Shaping an antibody Fv against a DUF2293 protein

The binder covers a mostly helical surface, edged by loops, on a DUF2293 domain-containing protein from Hyphomicrobiales. Nothing here is measured in a lab: every structure and outcome is computed.

Target sequence: MISDKAYRLRQVRKTLKLMIPNASLYDFQKVMTIAEGSHLRHLPSPILAWRSVTTHIRHNHTQYDALLEEGYDIESAKHFVLDIMNETLELWGATKRIEVNEISEIEE

Starting Fv: VH: EVQLVESGAEVVKPGASVKMSCKASGYTFTKYAMHWIKQTPGQGLEWIGAIDPGNGQTSYTQKFKVKATLTSDKSSSTAYMQLSSLTSEDSAVYFCARALAGMTSGILYWGQGTSVTVSS VL: DIVMTQSPASLTVSLGQRATISCRASKSLSGRPLNYVHWYQQRPGQPPKLLIYLVSKLHSGVPARFNGSGSGTDFTLNIHPVEEEDAATYYCQHGSSKTVTFGSGTKLEIK

Structure prediction before any mutation:
């Protein structure tokens, strides 16, 4: 019998292999670590996977944190890095993109 | 602390070329484009163009495509602008500048400006 | 290409009063986010300083007496109450993925 945690992580891993097929092993593992530690792990695996991917890209593949350090607000910083995030998703083979209305709903 | 330190003032003759520098520190040079901006009393601020130091790609306003050449040196964290075939219209203060996130985020960091005077 | 037209070219305001500076785009600025319009202050002998980003958002450390507004083609910088240190030239700026365009500037003097 697979534990609820082990089952959820297996489903997230399956979803990620389809969602970001060309991401490096390093980036894939970082996304899995975010998903594993998420307080939102009750969410369906596709939603949890997507949030974990976007969180990882925002902090590690954009200047988002630097924008916050220099006094930009969170909403503005998310808007400024949107194009770079979608370019990263394209490079990783994702077909899904981040939309403007989606940004404010991620931080639950 | 991010700093952009430009080369000193230049007095040059018409028809000559000038090359100015912008030494960057306090950040990873190859991660941000370097912008160049011309300032004159009558025309205010004019964007000349930008260079991506990571890959050497450049973009220019059409007005400056022939006039200006942008280069960079990763090993010294220095961007360069060369102006050719100088005329009195090229007399100005030239800023290097760095935005935080591309061309849409506004320009937070500016060099002190390089004054160029073209006189006979 | 977008042209940003500022008015007035110069403005004299009494200490403590309101200064209003307008910036007009040559065509409607649209997209998401809507308006990449920023405002800068340049004191004599200094490089420009970012005051306001995304039309209305104050950059860190900028006093609340600065206020930006607008949409479409028309954007406004308001300074109220005006203080002596506000004597400077003000520029609006639009940025796109390919170009950066500045307004012509407005010189503010305090009487």
């Amino acid at each position: 019998m697979i534990s609820d945690k082990a089952y959820r992580l297996r489903q997230v891993r399956k979803t990620l292999k389809l969602m970001i097929p060309n991401a490096s092993l390093y980036d894939f593992q970082k996304v899995m670590t975010i998903a594993e530690g998420s307080h939102l792990r009750h969410l369906p695996s596709p939603i949890l996977a997507w949030r974990s991917v976007t969180t990882h890209i925002r902090h590690n593949h954009t200047q988002y944190d630097a924008l916050l350090e220099e006094g930009y607000d969170i909403e503005s910083a998310k808007h400024f890095v949107l194009d770079i995030m979608n370019e990263t998703l394209e490079l990783w083979g994702a077909t899904k993109r981040i939309e403007v209305n989606e940004i404010s709903e991620i931080e639950e | 602390e991010v700093q952009l330190v430009e080369s000193g003032a230049e007095v040059v003759k018409p028809g000559a070329s000038v090359k100015m520098s912008c030494k960057a520190s306090g950040y990873t040079f190859t991660k941000y484009a370097m912008h160049w901006i011309k300032q004159t009393p009558g025309q205010g601020l004019e964007w000349i163009g930008a260079i991506d130091p990571g890959n050497g790609q450049t973009s220019y306003t059409q007005k400056f495509k022939v006039k200006a050449t942008l280069t960079s040196d990763k090993s010294s964290s220095t961007a360069y602008m060369q102006l050719s075939s100088l005329t009195s219209e090229d007399s100005a203060v030239y800023f290097c500048a760095r935005a935080l996130a591309g061309m849409t985020s506004g320009i937070l960091y500016w060099g002190q400006g390089t004054s160029v005077t073209v006189s006979s | 290409d977008i042209v940003m037209t500022q008015s007035p070219a110069s403005l004299t305001v009494s200490l403590g009063q309101r200064a209003t500076i307008s910036c007009r785009a040559s065509k409607s600025l649209s997209g998401r986010p809507l308006n990449y319009v920023h405002w800068y202050q340049q004191r004599p002998g200094q490089p420009p300083k970012l005051l306001i980003y995304l039309v209305s958002k104050l950059h860190s450390g900028v006093p609340a007496r600065f206020n930006g507004s607008g949409s479409g083609t028309d954007f406004t910088l308001n300074i109220h109450p005006v203080e002596e240190e506000d004597a400077a030239t003000y520029y609006c700026q639009h940025g796109s993925s390919k170009t950066v365009t500045f307004g012509s500037g407005t010189k503010l003097e305090i009487k």

Numbering is sequential along each chain. Binder residues are marked VH or VL, and unmarked residues belong to the target. Each design is built on the best design so far and compared with it.

Does VH L100→Y + VL K57→Y + VL H59→A give better affinity than the starting Fv has?

Result: No, predicted affinity is poorer. In CDR-H3, VH L100 lies against L67, E70 and Y72. In CDR-L2, VL K57 forms a salt bridge with D73, while VL H59 touches Y72 and hydrogen-bonds to the E70 backbone. The variant cannot be placed reliably, so lost charge pairing is only one possible cause.

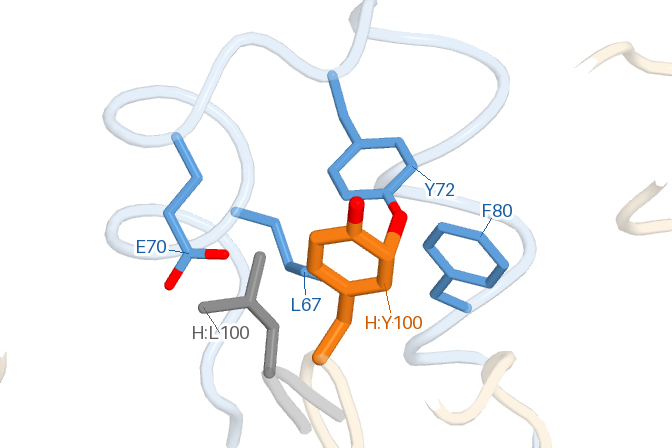
VH L100→Y beside target L67, E70, Y72 and F80, with the old side chain gray, the new one orange and target residues blue. These views use one predicted model apiece and draw its polar contacts as dashes; some don't hold up in repeat predictions, and the text doesn't count them.

Would VL R32→S + VL L54→A be worth keeping?

Result: Yes, predicted binding improves, and both carry forward. In CDR-L1, VL R32 has no stable partner, whereas serine grazes V100. VL L54 rests on S76 and F80, which alanine only brushes. Smaller side chains may ease the fit, but the contacts do not explain the gain.

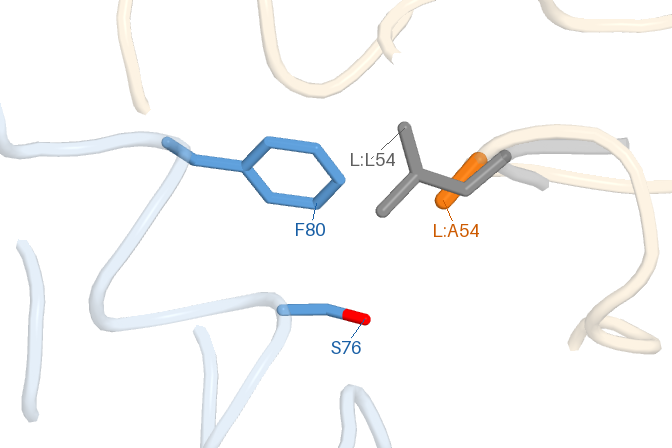
VL L54→A beside target S76 and F80.

Is the interaction likely to be reinforced by VL Y36→D + VL S97→N?

Result: No, it is likely undermined. VL Y36 in CDR-L1 leans on H79 and F80, and VL S97 in CDR-L3 just reaches D83. No dependable pose emerges, but a short, charged aspartate seems a poor replacement for a ring among rings.

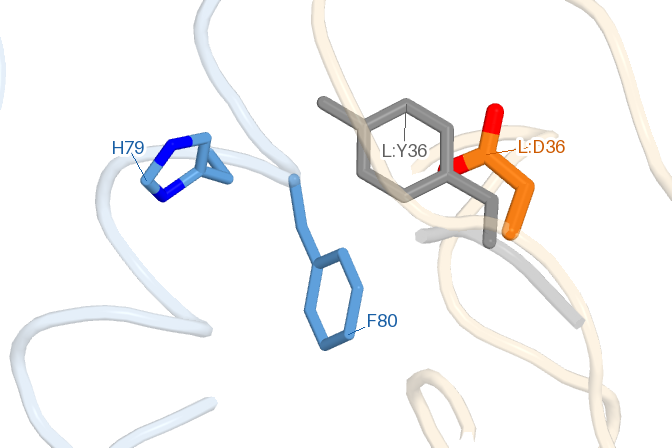
VL Y36→D near target H79 and F80, overlaid on the earlier pose.

With VL S32→R + VL L34→F + VL Y36→E, should we expect improvement?

Result: No, expect a decline. VL F34 reaches H79 and L82, but VL R32 loses the light touch on V100 and VL E36 gives up H79 and F80. The binder shifts, breaking hydrogen bonds from VH S105 to Y72 and VH Y109 to E70 while forming others. Again, an acid replacing the ring may be costly.

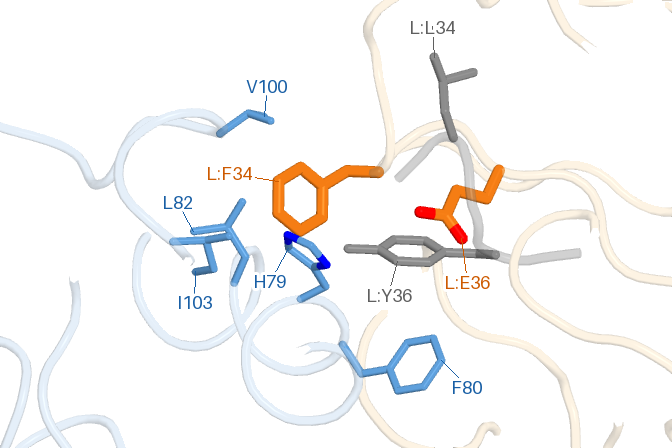
VL L34→F + VL Y36→E near target H79, F80 and L82.

How does VH L108→F + VH Y109→D affect binding strength?

Result: Predicted strength decreases. These CDR-H3 residues both meet E70, the leucine by packing and the tyrosine by a hydrogen bond. Neither replacement holds onto the target, and aspartate may be repelled by E70.

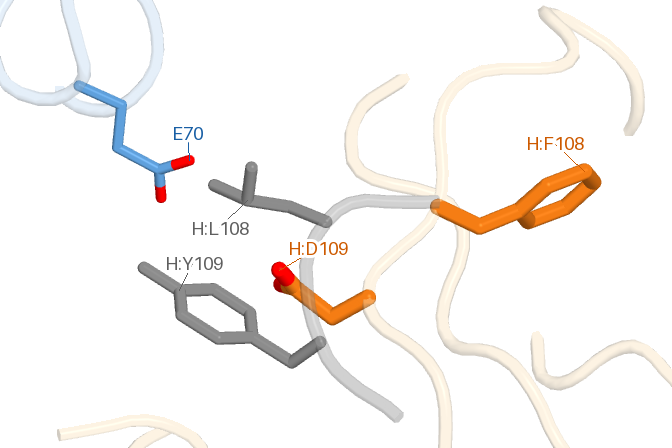
VH L108→F + VH Y109→D near target E70.

Does VH Y32→R + VH S105→K give better affinity?

Result: No, predicted affinity is far poorer. VH Y32 in CDR-H1 hydrogen-bonds to Q63. VH S105 in CDR-H3 nestles against Y72 and F80, bonding to Y72 through its backbone. The new pose is uncertain, though lysine may be too long for that space.

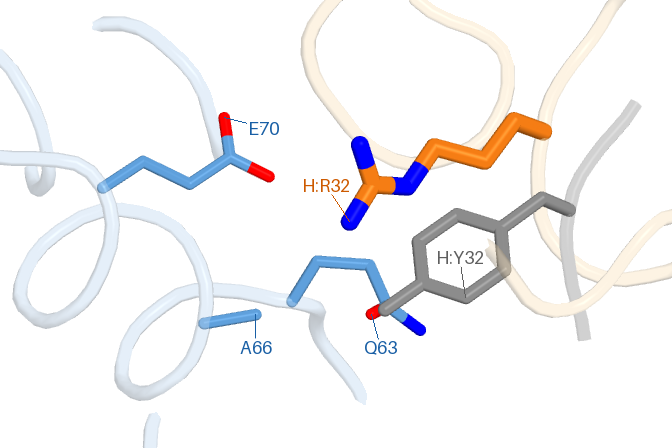
VH Y32→R near target Q63, A66 and E70.

Would VH L100→H + VL Y53→I + VL K57→N be worth keeping?

Result: No, predicted binding declines sharply. The framework residue VL Y53 sits against Y72 and F80 and hydrogen-bonds to the D73 backbone. VL K57 engages D73 and S76. Removing a ring and a charge while making VH L100 polar leaves no trustworthy pose and no single culprit.

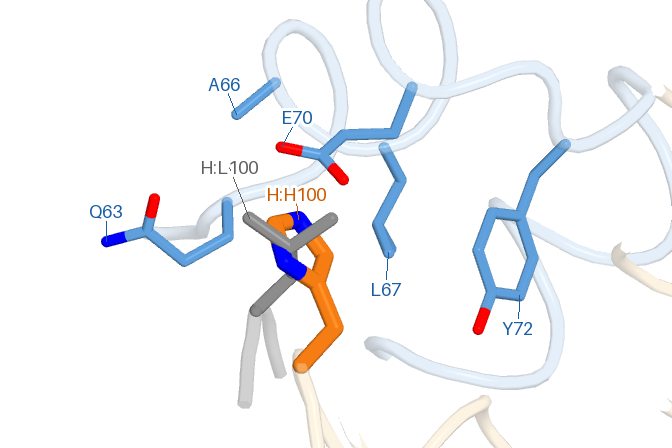
VH L100→H near target L67, E70 and Y72.

Is the interaction likely to be reinforced by VH L100→F + VL Y53→F?

Result: No, it is likely undermined severely, with no reliable placement. VL F53 lacks the hydroxyl for bonding to the D73 backbone, and VH F100 puts a rigid ring where leucine fits against L67, E70 and Y72. Either could contribute.

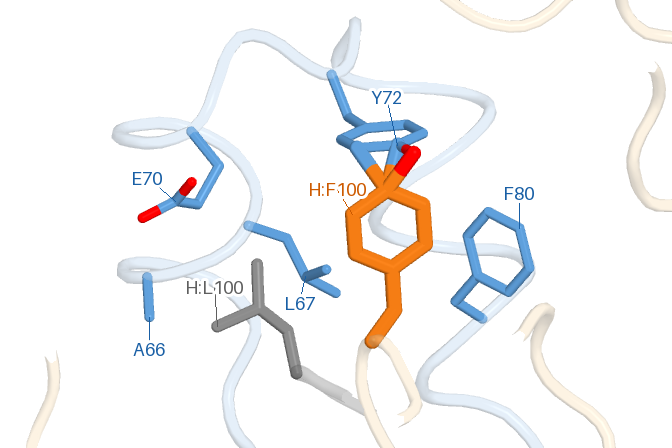
VH L100→F near target L67, E70, Y72 and F80.

With VH L108→F + VH Y109→L + VL S97→G, should we expect improvement?

Result: No, expect a decline. Leucine cannot reproduce the hydrogen bond from VH Y109 to E70, and glycine has no side chain to offer D83. The pose is unresolved, but this second setback for the CDR-H3 pair suggests its E70 contacts help.

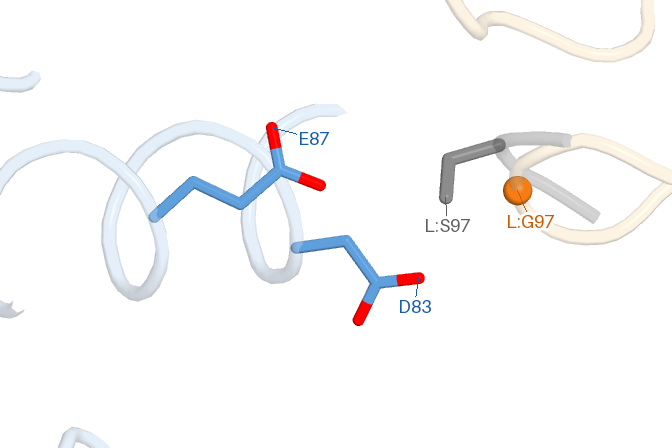
VL S97→G near target D83 and E87, overlaid on the earlier pose.

How does VH T104→Q + VH S105→G affect binding strength?

Result: Predicted strength is about the same, and neither is kept. VH Q104 trades threonine's hydrogen bond to the F80 backbone for one to D83 and touches F80. VH G105 loses its packing against Y72 and F80 but retains the backbone bond to Y72. Gains and losses appear to cancel.

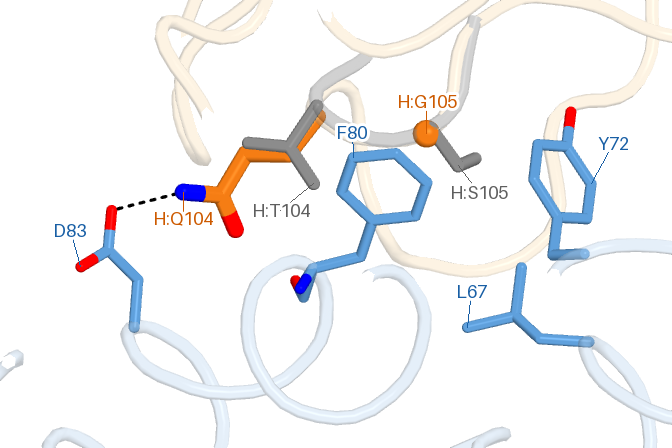
VH T104→Q + VH S105→G near target Y72, F80 and D83.

Does VH Y32→R + VL Y53→R give better affinity?

Result: No, predicted affinity is far poorer. The tyrosines facing Q63 and the Y72–F80 patch both become flexible and charged, and the binder finds no convincing position. Nearby acids do not seem to compensate for losing the rings.

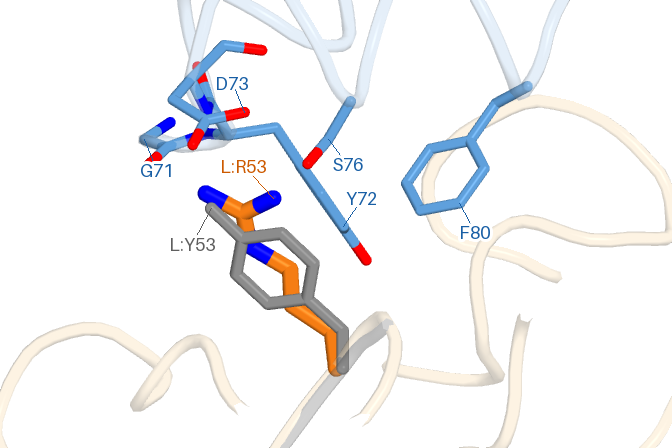
VL Y53→R near target Y72, D73 and F80, overlaid on the earlier pose.

Would VL G31→K + VL L34→F be worth keeping?

Result: Yes, predicted binding improves, and both carry forward. In CDR-L1, VL F34 spreads across E75, S76, H79 and F80, where leucine made no lasting contact. VL K57 also gains a salt bridge with E75. VL K31 stays clear of the target, so the ring is the likelier contributor. Its earlier appearance, in a weaker design, coincided with losing VL Y36.

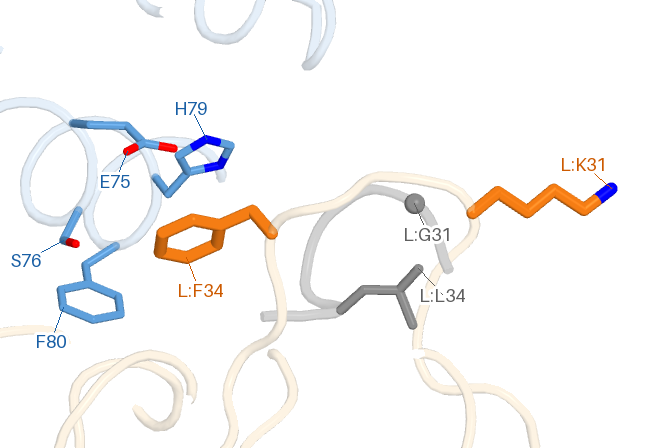
VL G31→K + VL L34→F near target E75, S76, H79 and F80, with the old binder overlaid on the new pose.

Is the interaction likely to be reinforced by VH K31→N + VL F34→S?

Result: No, it is likely undermined. VH N31 in CDR-H1 skims Q63 just as lysine does. VL S34 loses the ring's contacts, and the bridge from VL K57 to E75 disappears, supporting the inference that the phenylalanine matters.

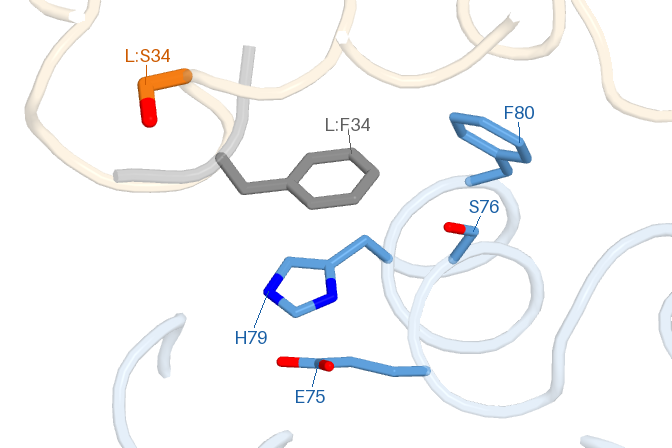
VL F34→S near target E75, S76, H79 and F80.

With VH M103→F + VL Y53→F + VL S97→N, should we expect improvement?

Result: Yes, improvement is expected, and all three carry forward. VL F53 keeps Y72 and F80 but releases S76 and the D73 backbone. VL N97 meets D83 more fully, while VH F103 in CDR-H3, like methionine, makes no stable contact. VL K98 gains a salt bridge with E87 and VL H59 a hydrogen bond to Y72, although VH Y32 and VH S105 lose their hydrogen bonds. Both VL substitutions appeared in weaker designs, so context seems important and credit cannot be divided.

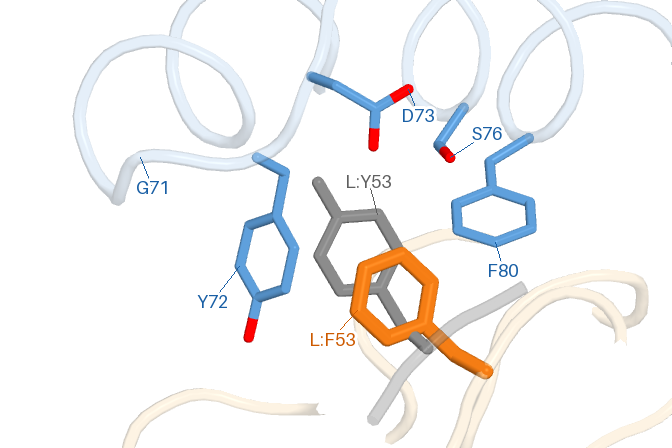
VL Y53→F near target Y72, D73, S76 and F80.

How does VH L100→W + VL K57→N affect binding strength?

Result: Predicted strength decreases greatly, and the pose becomes unreliable. Tryptophan may crowd the leucine's place beside Y72, and neutral asparagine cannot replace the salt bridges from VL K57 to D73 and E75.

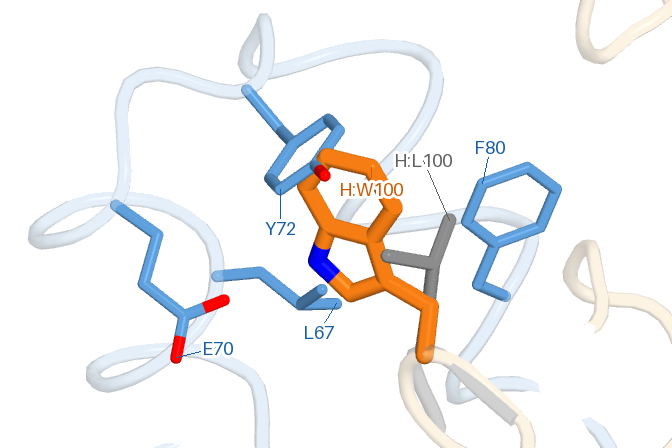
VH L100→W near target L67, E70, Y72 and F80, overlaid on the earlier pose.

Does VH S105→N + VL N97→K give better affinity?

Result: No, predicted affinity is far poorer, even though VH N105 adds a hydrogen bond to the F80 backbone. VL K97 leaves D83 for E87, VL K98 loses its bridge there, and VL F34 loses E75. The neighbouring lysines may compete, though that hardly explains so large a drop.

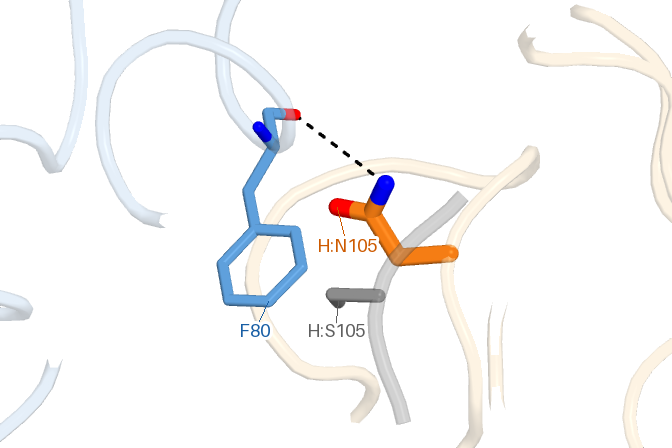
VH S105→N beside target F80.

Would VH Y32→F + VL K57→R + VL K98→E be worth keeping?

Result: No, predicted binding declines sharply. VH F32 extends from Q63 to A66 and L67, but the binder shifts. VL R57 touches H79 instead of D73, E75 and S76, and VL F34 loses much of its footing. VL E98 lets go of E87, plausibly through repulsion between acids.

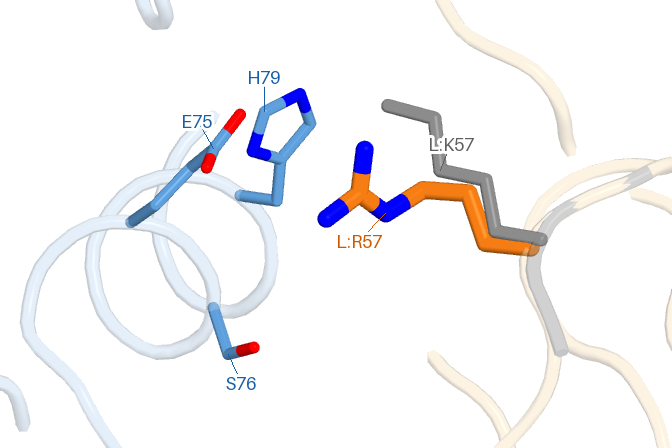
VL K57→R near target E75, S76 and H79, with the old binder overlaid on the new pose.

The best design overall combines VH M103→F with VL G31→K + R32→S + L34→F + Y53→F + L54→A + S97→N. It is predicted to bind far better than the start, with moderate confidence in its interface.

Final Fv: VH: EVQLVESGAEVVKPGASVKMSCKASGYTFTKYAMHWIKQTPGQGLEWIGAIDPGNGQTSYTQKFKVKATLTSDKSSSTAYMQLSSLTSEDSAVYFCARALAGFTSGILYWGQGTSVTVSS VL: DIVMTQSPASLTVSLGQRATISCRASKSLSKSPFNYVHWYQQRPGQPPKLLIFAVSKLHSGVPARFNGSGSGTDFTLNIHPVEEEDAATYYCQHGSNKTVTFGSGTKLEIK

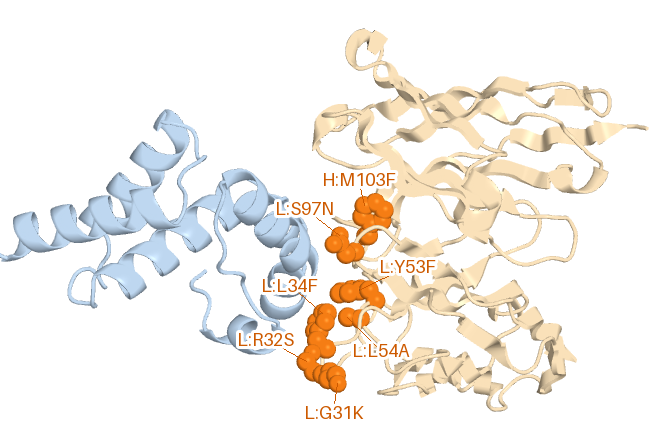
The final complex, with the target pale blue, the binder pale orange and substituted side chains as orange spheres.

What does this target want? The predictions favor aromatic cover for Y72, H79 and F80, supplied by VL F34, VL Y36 and VL F53, whose ring needs no hydroxyl in the final setting. They favor lysines at VL 57, facing D73 and E75, and at VL 98, facing E87, with a neutral polar residue at VL 97 beside D83. Near Y72 and F80, they favor leucine at VH 100 and small residues at VH 105 and VL 54. VH Y32 supplies the contact with Q63.

The predictions discourage swapping these rings for charged side chains, putting a ring at VH 100, disturbing VH L108 and VH Y109, and facing target acids with more acids. Even arginine is no assured substitute for VL K57. Because the substitutions all come in groups, these preferences remain inferences.